The starting design was a nanobody (VHH) of 123 residues, modelled against a nuclear transport factor 2 family protein from Agromyces, or possibly one domain of it.

Target sequence: MPPYDLPARLRAALNHGDELTLASILHRDARMVADSGDDAGGELSGRARIIHAFDDLKRQHPDASFSTVHVNGQPGLSLRRRNGEVVAVLGIDGTTAIVRLWLCTSSLKLAGWNRRRPDID

Starting nanobody: QVQLQESGGGLVQAGGSLRLSCTTSGLTLRIFRLSWFRQAPGEEREFVGAISYDSGKTDYADSVKGRFTISRDNAKNTFYLQMNSLKTEDTAVYYCAALDSFLGRREEEYNYWGQGTQVTVSS

A model of the two together, with the target as the first chain:
Amino acid sequence: MPPYDLPARLRAALNHGDELTLASILHRDARMVADSGDDAGGELSGRARIIHAFDDLKRQHPDASFSTVHVNGQPGLSLRRRNGEVVAVLGIDGTTAIVRLWLCTSSLKLAGWNRRRPDID
Amino acid sequence: QVQLQESGGGLVQAGGSLRLSCTTSGLTLRIFRLSWFRQAPGEEREFVGAISYDSGKTDYADSVKGRFTISRDNAKNTFYLQMNSLKTEDTAVYYCAALDSFLGRREEEYNYWGQGTQVTVSS
């Protein structure tokens, strides 16, 4: 059965903290390229490093959850706080397993996602 | 347990060079960056630069870009701050730090710190 629902499976696994499912849908050699707006970036390789990065990202935003969105016309995920703020956007690449993830946490680049959603506090 | 120790500080004339070392031990799978900060008397600690643990890519504060270089020697569990073209404004206590927060840059996101090494740049 083709895994055309990789974004939905990733969303569910991330939201439920299901590390076994995360490991099963990530390719063994999966890579994450992260853009936080600085030159050092966050390039990670392998399942364990990627899973730990997601765990930490959720720890940084404990009131946030992942939702399916379109990223450049393709299904992806957003990480959205309870107050509506988008703190990350995630592109997904793969067929039977996720081979590459593109993560953006840059506040400048996220501005279009957060337009007309001011902080409640 | 993550431990960091700075060395190589001292007195140097303006225009000179100095290399700081940070010896690391106990780095875990959760460490994402190794960084240098500095603090002049009466000032808040400021970011100097960082090296990504996984990729080795670096980022620098604008005030030191082009003059300072961070590098890493995995065989010695050490990373370095090479400081060239030093200015009196570079006088500070320099700290190395390890980041276990993904993509963080702010001082409050660093959980592991060395004790600091004094760099004094005389005119």

Residues were numbered sequentially along each chain, not by an antibody scheme. The nanobody's CDR1 lay against the target helix bearing Arg49 and His52, CDR2 faced the acidic stretch from target Asp38 to Glu43, and CDR3 rested on a largely hydrophobic patch of strand and helix. Every structure and outcome here came from prediction, with no laboratory measurement behind it. Each step altered the current lead, meaning the best design so far, and was compared with it.

Step 1, p.Lys57Gly in CDR2, ranked far worse. The lysine had lain against target Ala40 and Glu43, forming a salt bridge with the latter. Glycine could offer neither contact, which may have mattered in this design, and the variant could not be placed reliably.

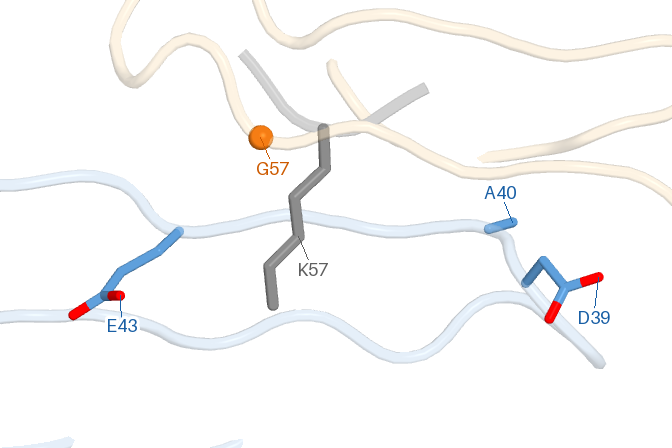
The p.Lys57Gly site near target Asp39, Ala40 and Glu43, with old side chains gray, new ones orange and target residues blue in all close-ups. Dashes in these pictures mark polar contacts in a single prediction; the text goes by what most predictions agree on, which may be fewer bonds.

In step 2, p.Ser55Asn made the modelled interaction much weaker. This CDR2 serine had nestled against target Glu43. No dependable pose emerged, so crowding by the larger amide was only a possible cause.

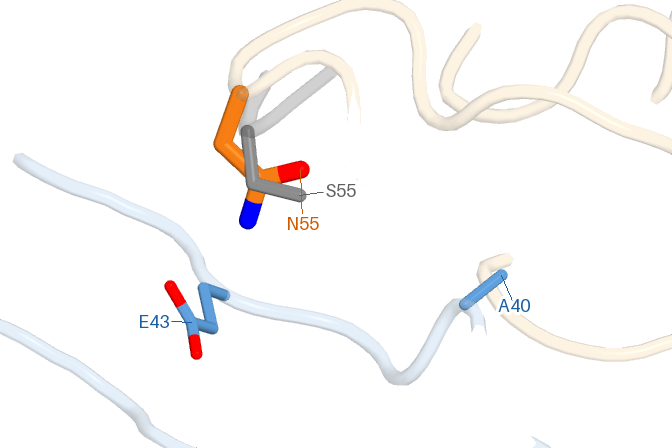
The p.Ser55Asn variant overlaid on the earlier pose, beside target Ala40 and Glu43.

Step 3, p.Phe32Asp, was predicted to destabilize the complex severely. The CDR1 ring had fitted among target Leu44, Arg49, His52 and Ala53. A short carboxylate probably could not replace that broad nonpolar contact, and the model found no convincing arrangement.

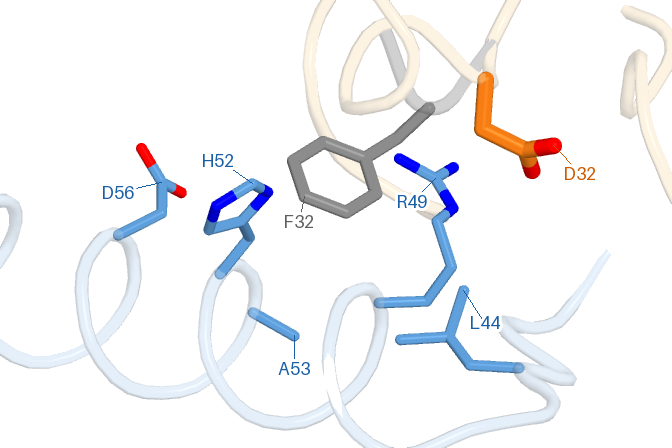
The p.Phe32Asp variant overlaid on the earlier pose, among target Leu44, Arg49, His52, Ala53 and Asp56.

With p.Asp100Thr in step 4, the design ranked worse. The CDR3 aspartate had only grazed target Asp56 and Arg59, and threonine grazed Asp56 alone. Such faint contacts did not explain the decline.

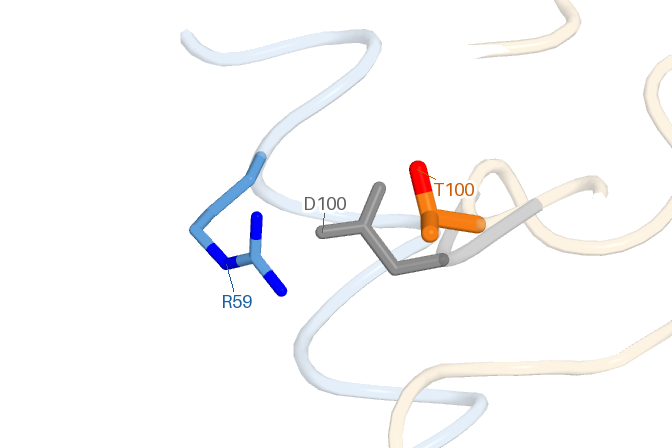
The p.Asp100Thr site with target Arg59.

Step 5, p.Leu29Asp in CDR1, strengthened the modelled interaction and became the current lead. Leucine had rested on target His52 and hydrogen-bonded through its backbone to Arg49. Aspartate kept both contacts and added a backbone hydrogen bond to His52. That bond may have helped, as may a negative charge near the basic Arg49.

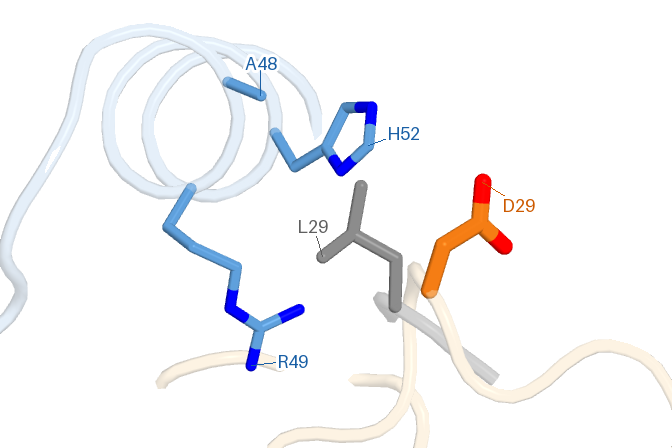
The p.Leu29Asp site with target Ala48, Arg49 and His52.

Next door, p.Arg30Ser in step 6 was expected to hurt. The arginine had leaned on target His52 and formed a salt bridge with Asp55, despite the like charge of nearby Arg59. Serine merely brushed Arg49, and the nanobody's Asp29 also lost its packing on His52. The long, positive side chain seemed to secure this part of CDR1.

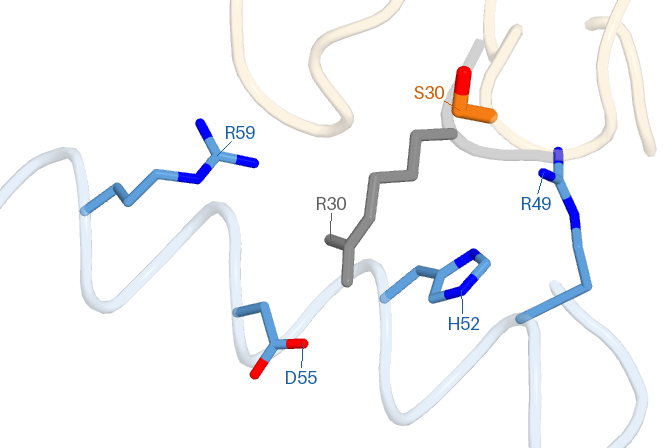
The p.Arg30Ser site with target Arg49, His52, Asp55 and Arg59.

Step 7 repeated p.Lys57Gly on the Asp29 lead and ranked about the same, so it was not kept. Here the lysine had no consistent target contact to lose, which may explain the contrast with step 1. Glycine just reached target Ala40. The nanobody's Thr58 gained a main-chain hydrogen bond with Ala40 and its Asp59 engaged target Asp38 and Asp39, while its Asp29 and Phe32 lost packing on His52 and Ala53, respectively.

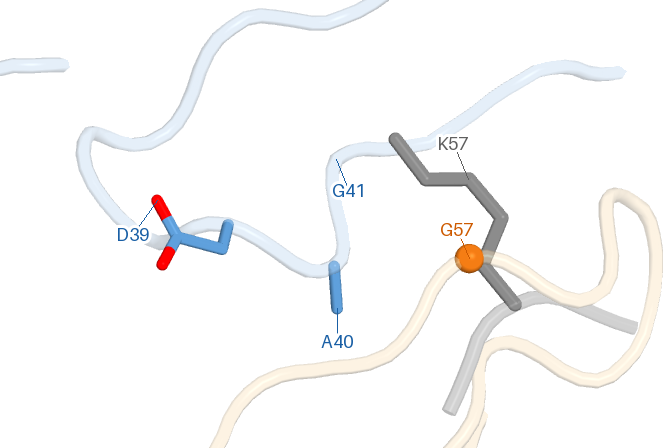
The p.Lys57Gly site with target Asp39, Ala40 and Gly41.

Step 8, p.Arg30Ala, weakened the modelled interaction sharply and left the pose uncertain. Like serine, alanine lacked the reach and charge to pair with target Asp55, supporting the inference that arginine suited this position.

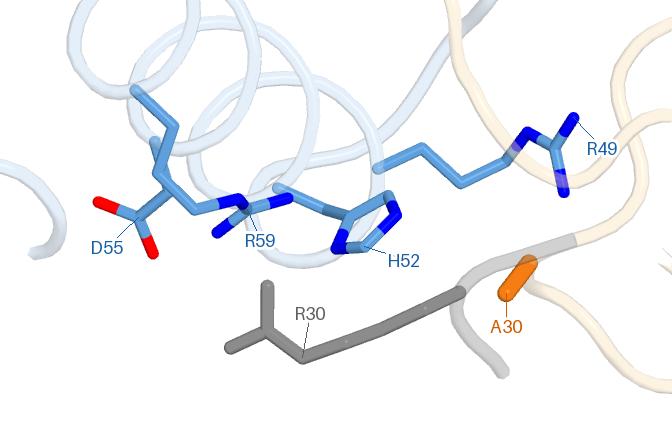
The p.Arg30Ala site with target Arg49, His52, Asp55 and Arg59.

In step 9, p.Tyr53Gln/p.Asp100Ala was predicted to stabilize the complex, and both substitutions entered the current lead. Glutamine in CDR2 skimmed target Arg49 as tyrosine had, while alanine in CDR3 kept only a faint contact with Asp56. The gains lay elsewhere: the nanobody's Arg33 hydrogen-bonded to the backbone of target Gly41, and its Asp59 packed against Asp38 and bonded to the backbone of Asp39. Neither substitution could be credited alone, and since threonine at position 100 had ranked worse, simply removing that charge was an insufficient explanation.

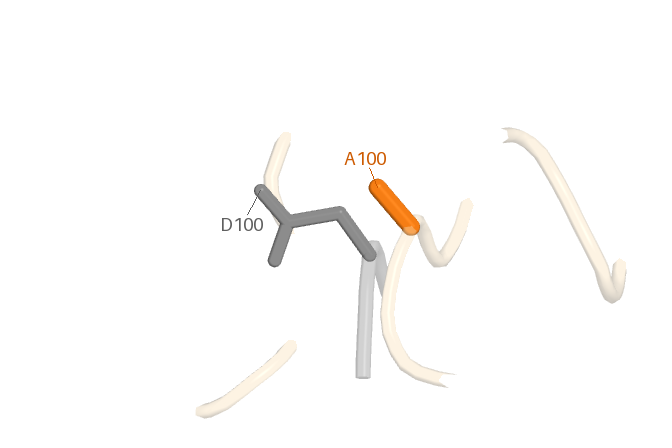
The p.Asp100Ala site, with no target residue close enough to draw.

Step 10, p.Phe32Leu/p.Arg33Gln in CDR1, ranked far worse. Leucine offered less surface than the ring against the target helix, and glutamine could not reproduce the arginine's salt bridge to target Asp38. Without a trustworthy pose, either or both could have been responsible.

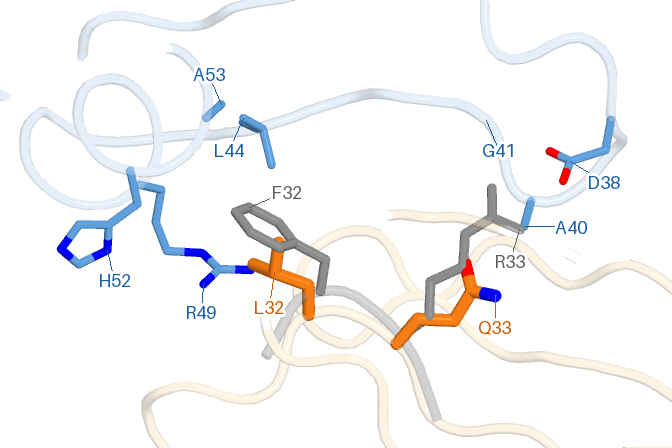
The p.Phe32Leu/p.Arg33Gln variant overlaid on the earlier pose, with target Asp38, Ala40, Gly41, Leu44, Arg49, His52 and Ala53.

Step 11, p.Lys57Gly/p.Phe102Ile, was expected to hurt greatly. The CDR3 phenylalanine had covered target Met32, Ala34, Leu44, Ala53, Asp56 and Leu103, with a backbone hydrogen bond to Asp56. Isoleucine reached only Ala34, Leu44 and Ala53. In this lead the lysine again paired with target Glu43, so glycine cost a salt bridge, and the nanobody's Asp59 also lost its bond to Asp39. Both substitutions plausibly contributed.

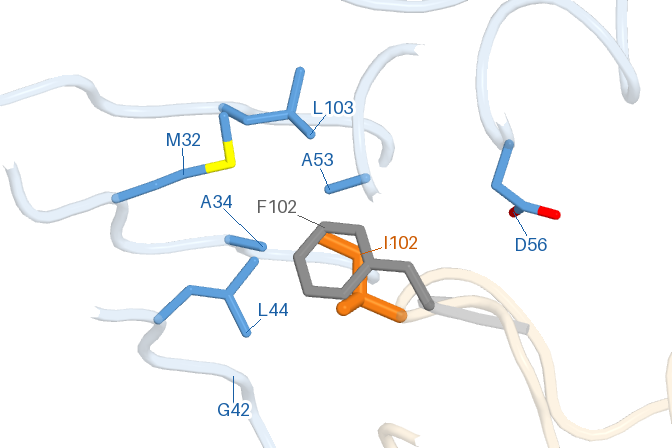
The p.Phe102Ile site with target Met32, Ala34, Gly42, Leu44, Ala53, Asp56 and Leu103.

The modelled interaction became much weaker with p.Asp54Ser in step 12. This CDR2 aspartate had touched target Leu44 and formed a salt bridge with Arg49. The variant found no settled position, and loss of the charge pair was the likeliest reason.

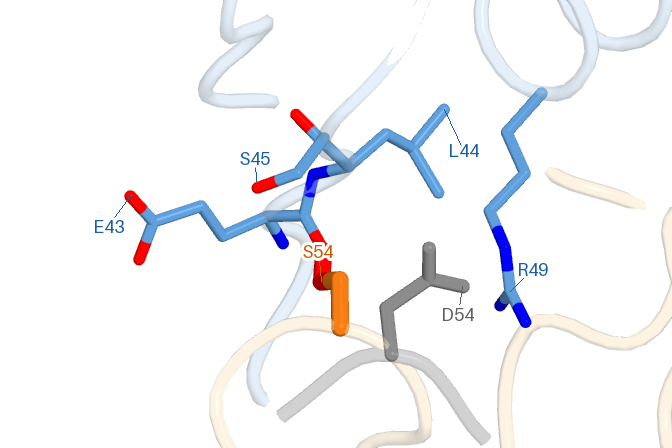
The p.Asp54Ser site with target Glu43, Leu44, Ser45 and Arg49.

Step 13, p.Ile31Glu/p.Asp54Leu, was predicted to destabilize the complex markedly. The CDR1 isoleucine had hydrogen-bonded to target Arg49 through its backbone, and leucine, like serine, removed the charge facing that arginine. The new glutamate evidently did not compensate, though its own effect was unknown and the pose was unreliable.

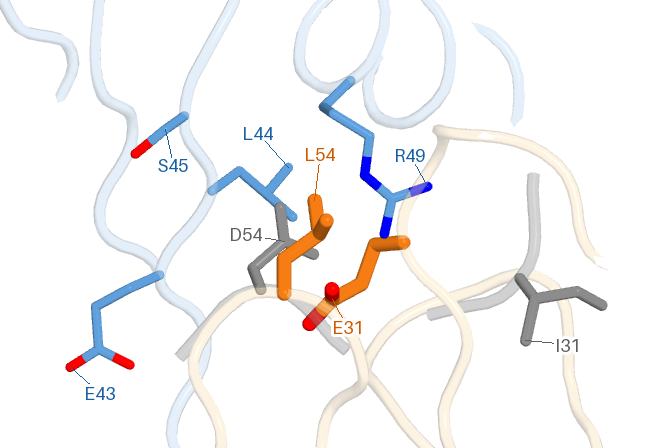
The p.Ile31Glu/p.Asp54Leu variant overlaid on the earlier pose, with target Glu43, Leu44, Ser45 and Arg49.

In step 14, p.Phe102Ala/p.Gly104Thr in CDR3 ranked far worse. Alanine removed the ring from the hydrophobic patch, while threonine added bulk where glycine had scarcely met target Gln60. The lost ring was a natural suspect, but no clear pose emerged and the effects could not be separated.

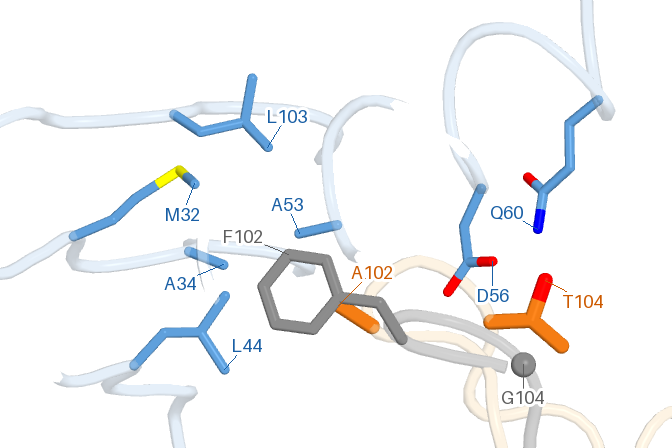
The p.Phe102Ala/p.Gly104Thr sites with target Met32, Ala34, Leu44, Ala53, Asp56, Gln60 and Leu103.

Step 15, p.Thr58Lys/p.Asp59Ser in CDR2, left the modelled interaction far weaker. Threonine had lightly touched target Asp39 and Ala40, and lysine made no lasting contact. The aspartate had packed along target Asp38, Asp39 and Ala40 despite their acidity, whereas serine touched and hydrogen-bonded only to Asp39. The nanobody's Arg105 gained contact with Ala40, but its Lys57 lost that contact and its Arg33 let go of Asp38 and Gly41. A better charge match on paper apparently disturbed the surrounding network.

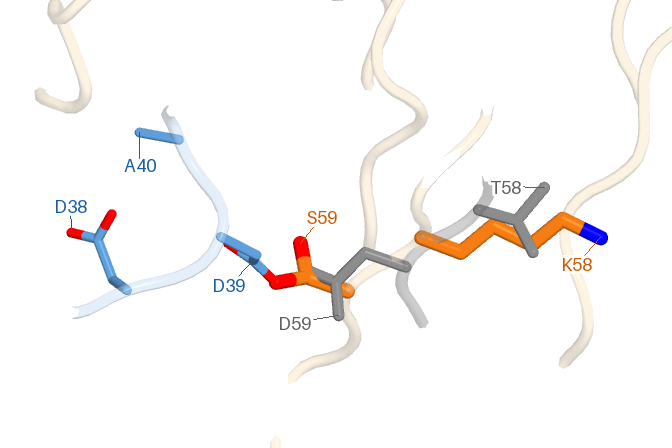
The p.Thr58Lys/p.Asp59Ser sites with target Asp38, Asp39 and Ala40.

The best design overall was the step 9 lead, p.Leu29Asp/p.Tyr53Gln/p.Asp100Ala. It ranked far better than the start, with moderate confidence in its predicted interface.

Final nanobody: QVQLQESGGGLVQAGGSLRLSCTTSGLTDRIFRLSWFRQAPGEEREFVGAISQDSGKTDYADSVKGRFTISRDNAKNTFYLQMNSLKTEDTAVYYCAALASFLGRREEEYNYWGQGTQVTVSS

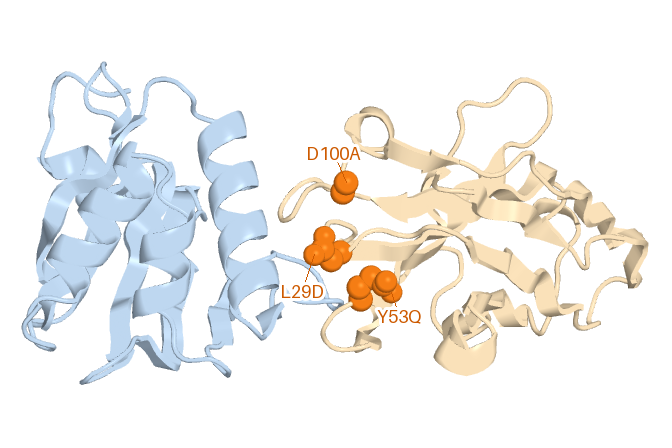
The whole final complex, with the target pale blue, the nanobody pale orange and side chains differing from the start as orange spheres.

For this target, the predictions favored large aromatic side chains at nanobody positions 32 and 102, one against the helix around Arg49 and His52, the other over the patch around Met32, Ala34 and Leu44. Around them, they favored the salt bridges from nanobody Arg30 to target Asp55 and from Asp54 to target Arg49, together with aspartate at position 29. Along the target's acidic stretch, the preferred arrangement had Arg33 paired with Asp38, Asp59 held against the loop, and Lys57 paired with Glu43, although the lysine's value depended on the design. The evidence for positions 33, 59 and 102 came only from paired substitutions, as did that for Gln53 and Ala100. The predictions argued against shrinking the aromatic residues, neutralizing positions 30 or 54, placing asparagine at 55 or threonine at 100, and assuming that more positive charge near the acidic loop would help.